# Side-chain preferences of a nanobody against AlpA

The target was AlpA, a putative DNA-binding transcriptional regulator from Hyphomicrobiales.

Target sequence: MNYHPELPASGFVTPQWVKRRYSISNSTMYSWLAQDYLPKTYRVGPRAVRFRVEDIREFEAKLLSAGKEG

Starting nanobody, numbered sequentially along the chain: QVQLQQSGGGLVQAGGSLRLSCAASGRTDSINLVGWFRQAPGKEREFVGGILLFESSATYADSVRGRFTISRDDAKATVYLQMNSLKPEDTAVYYCATVEGLVRLGKPENYDIWGQGTQVTVSS

Here is the predicted structure of the unmutated complex.
């Protein structure tokens, strides 16, 4: 199993961080974004987007649920 | 491709302990999570517990919380289910499962890679 980059305490993370964290391809990441499976991104420049750390934390917490709704 | 090989089941007296193993092979760097499920005769498959490997966080079904613990050995690409204080109602076939991706841990329909199952029998 590989090392995964740690989630920072606050701020934003890049699409590259997300791809490394979950060991996914660029196409997979954008497919998951289109399906609203990943948290939304925030535009920080003409071709630059980021993920809020707090949204990533909430997303990962939902994965830890026992499979019930919510 | 990822394959899961299970081991460690058997017969044990109530109050006893067993450790189940789930060894991954193939592209193990693509695994983000492992779920443990069990199925007793005449019942549906139920969630036991699961672990997110990117931060080593685990969750458990209420029926086993405090008695079962999930751990891992990254060098062996293996996840373990330590079962303590076993009861006759824990008797079941136990399965580990994973998926290439991210799913909520407790939904068996979201997993597409399953271990072969191992019988655990707890006698009173």

All structures and binding outcomes here are predictions from modelled interfaces, not measurements.

## The CDR3 loop

The first step made G106->D in the binder's CDR3, where glycine had only grazed the target's S65, A66 and G67. The mutation was predicted to spare affinity, so the starting design remained the parent, the best design so far. Aspartate rested against the target's A66, and the binder's R104 gained a hydrogen bond to the backbone of target S65, apparently to little effect.

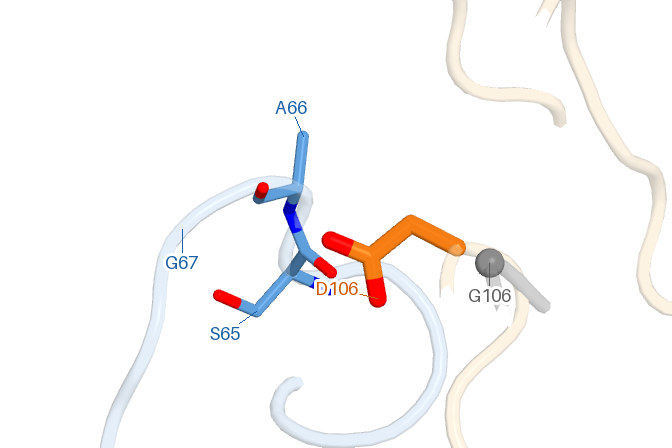
G106->D near target S65, A66 and G67, with the old side chain in gray, the new one in orange and target residues in blue. The close-ups each come from a single predicted structure, whose polar contacts are dashed; the text goes by what most predictions agree on, which may be fewer bonds.

L102->N replaced a CDR3 leucine that lay against the target's Y22, W32, Y37, F59 and L63 and hydrogen-bonded to Y37 through its backbone. In its presence, predicted binding appeared greatly diminished. The variant could not be placed reliably. Asparagine is close to leucine in size, so the likely problem was a polar amide among hydrophobic side chains.

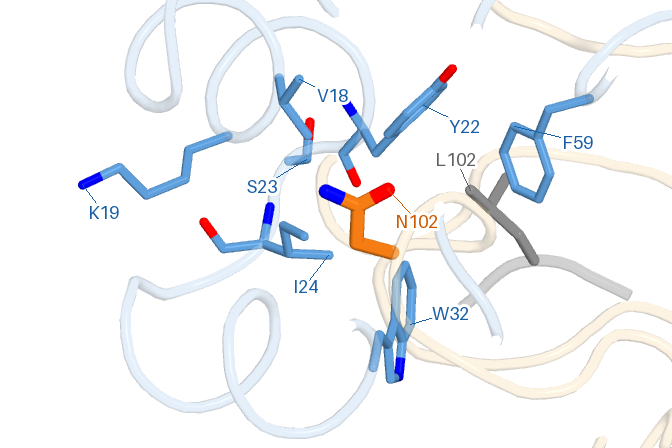
L102->N laid onto the parent's pose, with target V18, K19, Y22, S23, I24, W32 and F59.

Next came G101->F, at a neighbouring glycine that just brushed the target's W32. The result was predicted to bind about as tightly as the parent, which was retained. The new ring met the target's W32 and Y37, but added aromatic contact alone seemed insufficient to help.

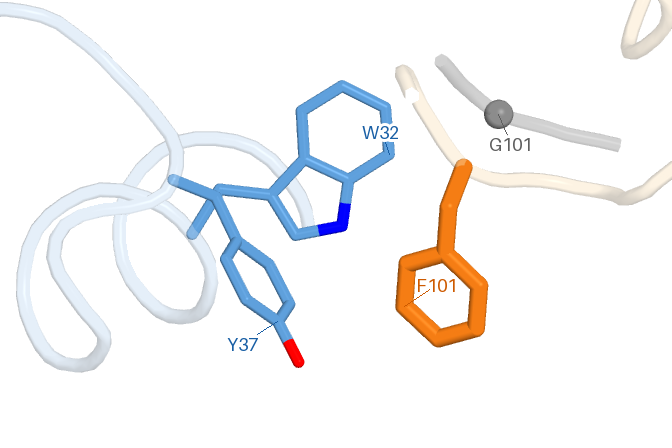
G101->F beside target W32 and Y37.

G106->S returned to the glycine skirting target residues S65 to G67. This variant's computed affinity probably stayed level with the parent's, and it was not kept. Serine hydrogen-bonded to the backbone of the target's S65 and touched A66. As with aspartate, a polar contact on this loop may have done little more than replace one with water.

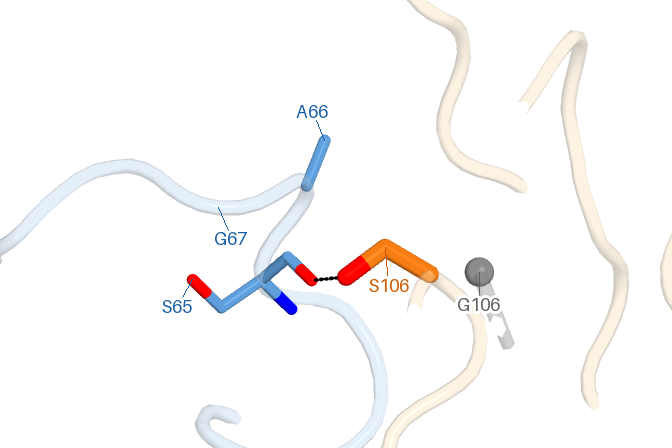
G106->S with target S65, A66 and G67.

## CDR2 and the adjoining CDR1

F54->L altered a CDR2 phenylalanine nestled among the target's H4, R21, Y22 and E60. Relative to the parent, predicted affinity was lowered. No dependable binding geometry emerged. Leucine is hydrophobic but lacks the broad, flat ring that probably suited these neighbours.

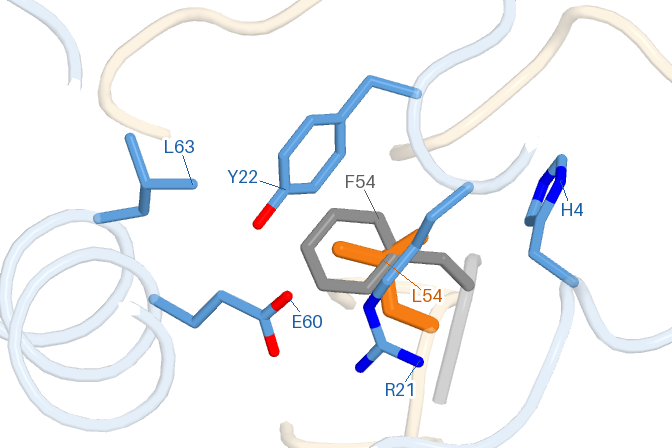
F54->L among target H4, R21, Y22, E60 and L63.

F54->L/T59->D combined that substitution with the replacement of a CDR2 threonine, which had touched the target's L64 and hydrogen-bonded to its backbone. The pair compromised predicted affinity, and the binder's placement was again uncertain. Since F54->L was already unfavourable alone, the step revealed little about aspartate at position 59.

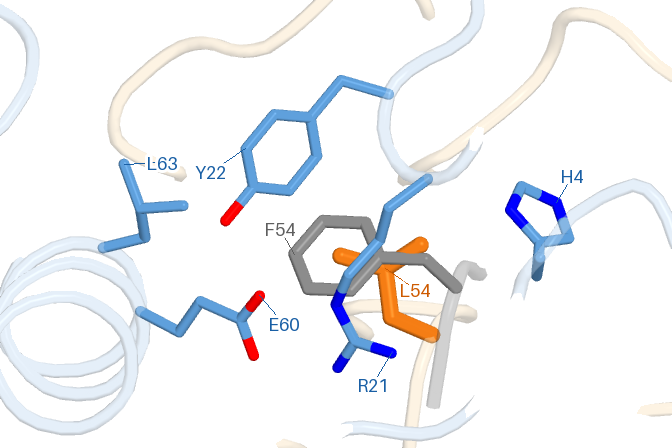
The F54->L mutation of the pair, with target H4, R21, Y22, E60 and L63.

F54->Y added only a hydroxyl to the ring lying against the target's H4, R21, Y22 and E60. With tyrosine present, modelled binding appeared much weaker, and no trustworthy pose was found. Aromaticity was evidently not enough; the site may have lacked either room or a hydrogen-bonding partner for the hydroxyl.

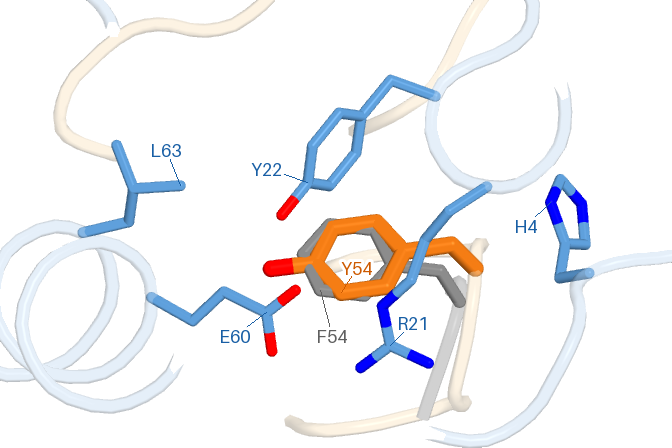
F54->Y with target H4, R21, Y22, E60 and L63.

In CDR1, D29->S changed a residue whose backbone hydrogen-bonded to the target's S23. The resulting nanobody was expected to bind about as tightly as the parent and was set aside. Serine preserved the bond and added contact with the target's N2. A main-chain interaction can survive a change of side chain, which may explain the tolerance.

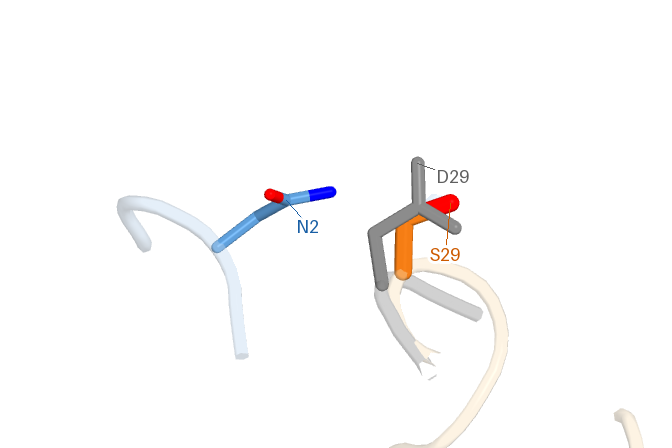
D29->S next to target N2.

F54->N put a small amide in place of the ring held by the target's H4, R21, Y22 and E60. The variant's predicted affinity sank far below the parent's, and its position on the target was unresolved. Together, the three replacements suggested that this site required both the shape and the nonpolar character of phenylalanine.

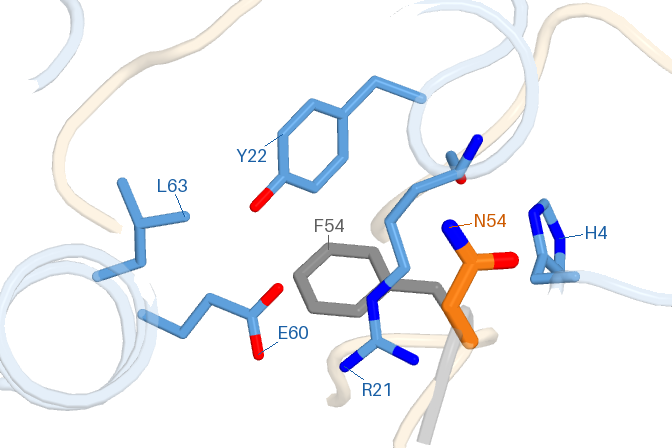
F54->N laid onto the parent's pose, with target H4, R21, Y22, E60 and L63.

## Around the target's C-terminal segment

A58->G/T59->I changed two CDR2 residues facing the target's L64: alanine had skimmed it, while threonine had lain against it and bonded to its backbone. Computed affinity was lowered relative to the parent, with no reliable pose. Isoleucine lacks threonine's hydroxyl and glycine loosens the main chain, but the two possible costs could not be separated.

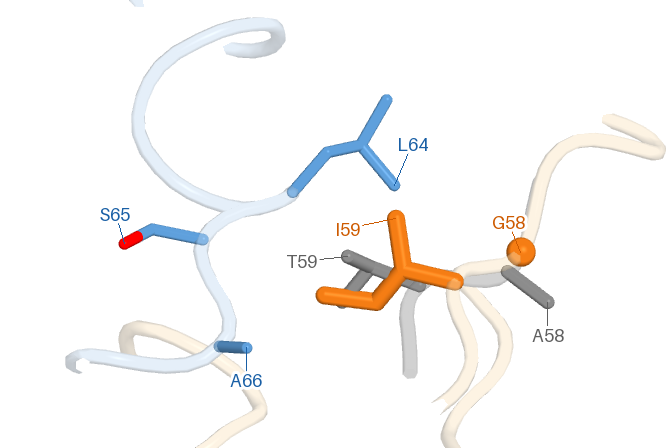
A58->G/T59->I near target L64, S65 and A66.

R104->W replaced a CDR3 arginine in glancing contact with the target's K62, L63, S65, K68 and G70. The mutation was predicted to compromise affinity, and the complex could not be modelled with confidence. Such light contacts did not explain the loss, although a rigid, bulky indole may have suited this largely polar edge poorly.

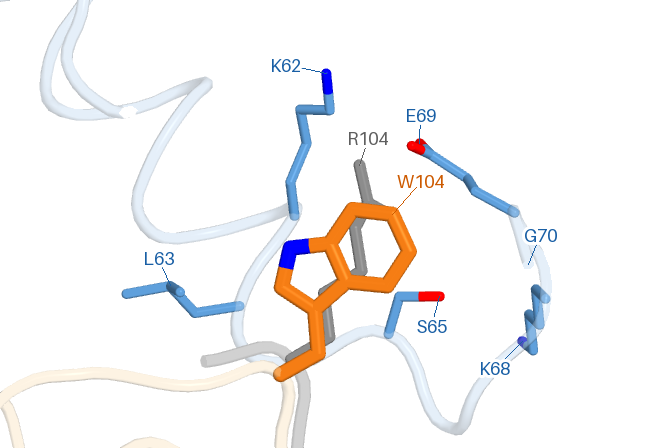
R104->W with target K62, L63, S65, K68, E69 and G70.

S57->G/A58->P altered a CDR2 serine resting on the target's L64 and the alanine that brushed the same residue. In the presence of both mutations, predicted binding appeared diminished. The pose was uncertain here too. Glycine frees the backbone whereas proline restricts it, so either might have disturbed the strand facing that leucine.

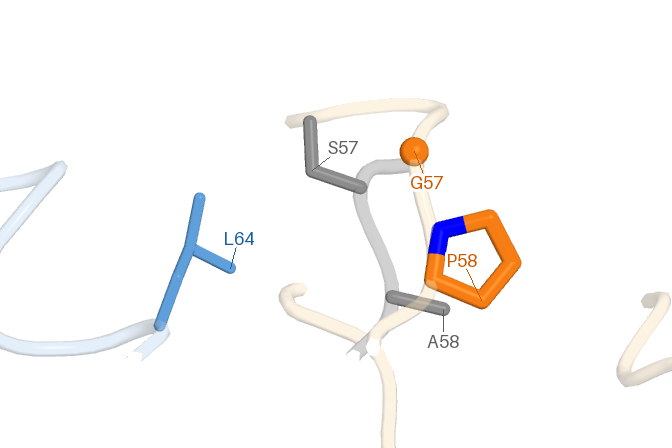
S57->G/A58->P beside target L64.

## The flanks of CDR3 and CDR1

G101->R revisited the CDR3 glycine at the fringe of the target's W32. The result was predicted to be a tighter binder and became the new parent. Arginine lay against the target's W32 and Y37, just as phenylalanine had without benefit. Its charge may have made the difference, since a guanidinium group can form cation–π interactions with aromatic rings while remaining partly solvated.

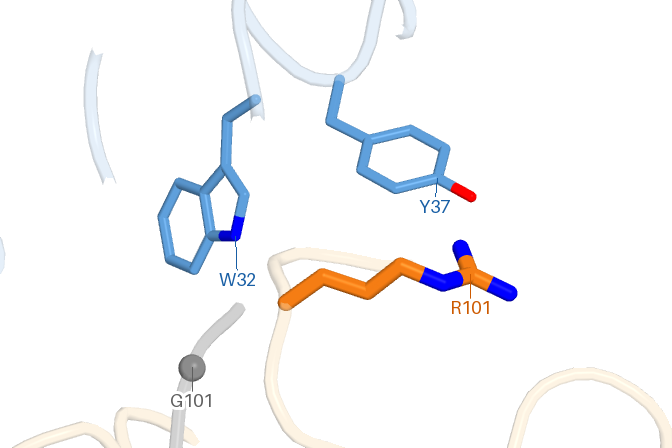
G101->R with target W32 and Y37.

R104->E/K107->R was then made in CDR3. The arginine had lightly touched the target's K62, L63, S65 and E69, and the lysine its G67 and G70. The variant's modelled affinity probably stayed level, leaving the parent unchanged. E104 settled against the target's S65, R107 grazed its G67 and E69, and the binder's G106 gained a main-chain hydrogen bond with target S65. A positive charge at 104 thus seemed dispensable, at least alongside R107.

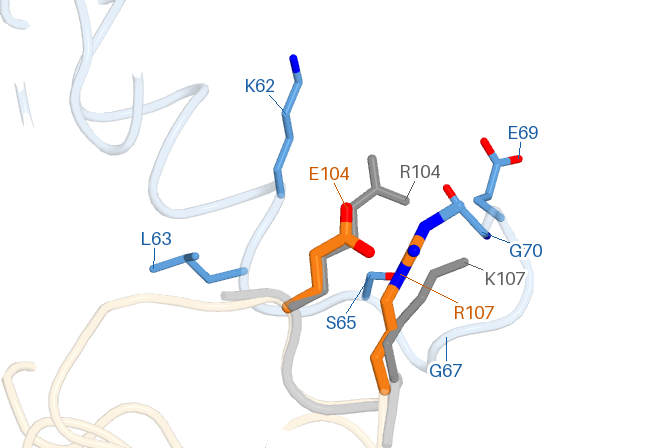
R104->E/K107->R with target K62, L63, S65, G67, E69 and G70.

S30->G/G106->A paired a CDR1 serine that skimmed the target's S23 with the CDR3 glycine near its S65 and A66. Relative to the parent, predicted affinity was raised, and both mutations were carried forward. G30 lightly touched the target's S23, I24 and W32, while A106 took up contact with target A66 and the binder's framework residue F47 lost it. Glycine may have let CDR1 approach more closely, or alanine may have steadied CDR3, but neither was tested alone.

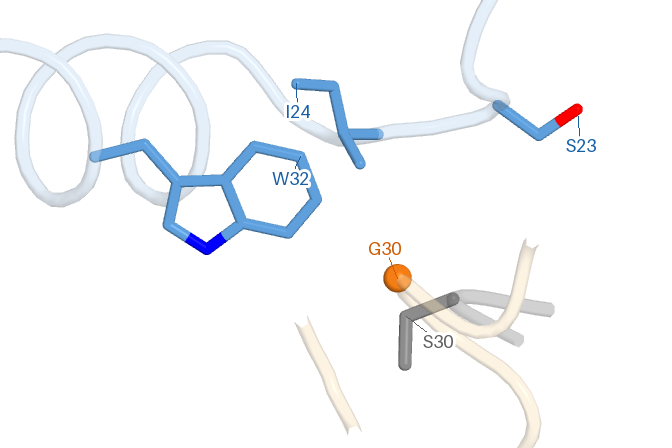
The S30->G mutation of the pair, with target S23, I24 and W32.

## The CDR2 tip and CDR3

S56->T changed a CDR2 residue with no persistent target contact. The mutation spared predicted affinity and was not adopted. Threonine likewise made no lasting contact, so its extra methyl group presumably had nothing to engage.

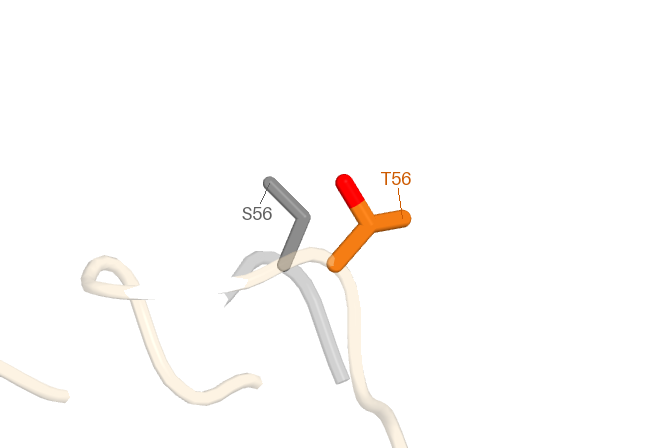
S56->T, with no target residue close enough to be drawn.

E55->W/L102->F enlarged a residue in each loop. In this parent, E55 formed a salt bridge with the target's R21 while lying near the like-charged E60, and L102 sat against the target's Y22, W32, F59 and L63. With both mutations present, computed binding appeared sharply diminished. W55 lay against the target's R21 and E60, and F102 kept leucine's partners. However, the binder's N32 lost its hydrogen bond and packing with target Y22, and its F54 lost contact with target R21. The added bulk probably displaced neighbouring residues, though neither mutation could be blamed individually.

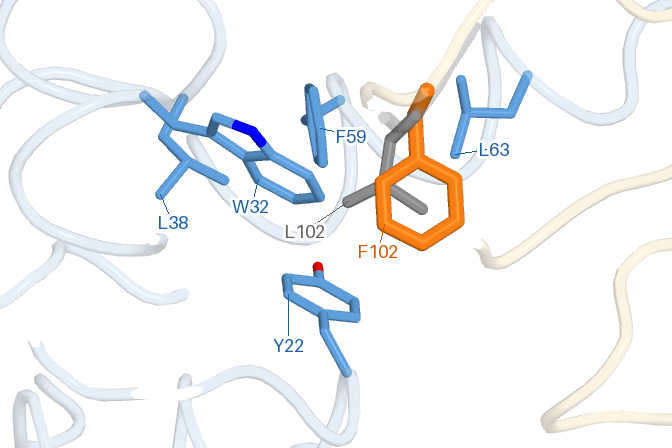
The L102->F mutation of the pair, with target Y22, W32, L38, F59 and L63.

N110->E introduced a negative charge at a CDR3 position that had no regular contact with the target. This nanobody was predicted to bind about as tightly as the parent, which stayed in place. Glutamate also remained clear of the target, consistent with a position outside the interface.

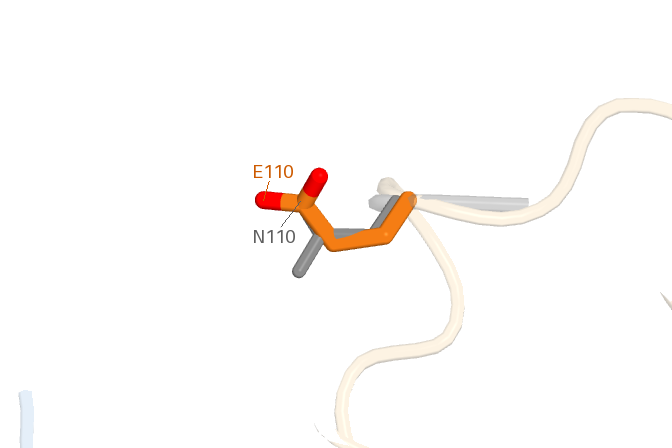
N110->E, with no target residue near enough to be shown.

E55->D shortened the CDR2 glutamate that bridged to the target's R21 and lay close to its E60. The variant's predicted affinity rose above the parent's, and the mutation was kept. Aspartate lost the salt bridge yet remained near the target's E60, so the contacts did not account for the gain. The shorter side chain may have favoured the local turn.

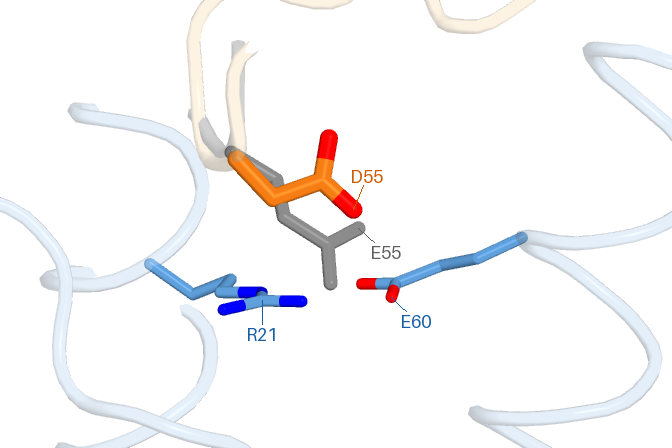
E55->D with target R21 and E60.

## The resulting interface

The best design overall carried S30->G/E55->D/G101->R/G106->A. It was predicted to bind far better than the starting nanobody, with a confidently modelled interface.

Final sequence: QVQLQQSGGGLVQAGGSLRLSCAASGRTDGINLVGWFRQAPGKEREFVGGILLFDSSATYADSVRGRFTISRDDAKATVYLQMNSLKPEDTAVYYCATVERLVRLAKPENYDIWGQGTQVTVSS

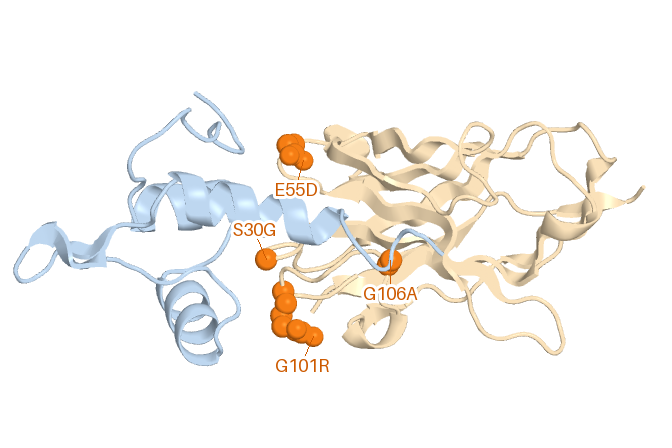
The whole final complex, with the target in pale blue, the binder in pale orange and side chains that differ from the start as orange spheres.

The predictions favoured two hydrophobic anchors on the binder. One was leucine at 102, against the target's Y22, W32, F59 and L63. The other was phenylalanine at 54, among the target's H4, R21, Y22, E60 and L63. Around them, the binder's L52, S57 and T59 covered target L64, and its N32 hydrogen-bonded to the backbone of target Y22. The binder's G30 and L105 made main-chain hydrogen bonds with target S23 and L63, respectively.

At the margins, the models preferred arginine at binder position 101, beside target Y37, along with aspartate over glutamate at 55 and the combination of glycine at 30 with alanine at 106. The mutations tried at 29, 56 and 110, and polar residues at 106, made little predicted difference.

The predictions argued against asparagine at either anchor, leucine or tyrosine at 54, tryptophan at 104, and large aromatics at 55 and 102 together. They also disfavoured the paired changes tried within binder residues 57 to 59. Overall, they favoured keeping both anchors and the strand facing target L64 intact while adjusting the residues around them.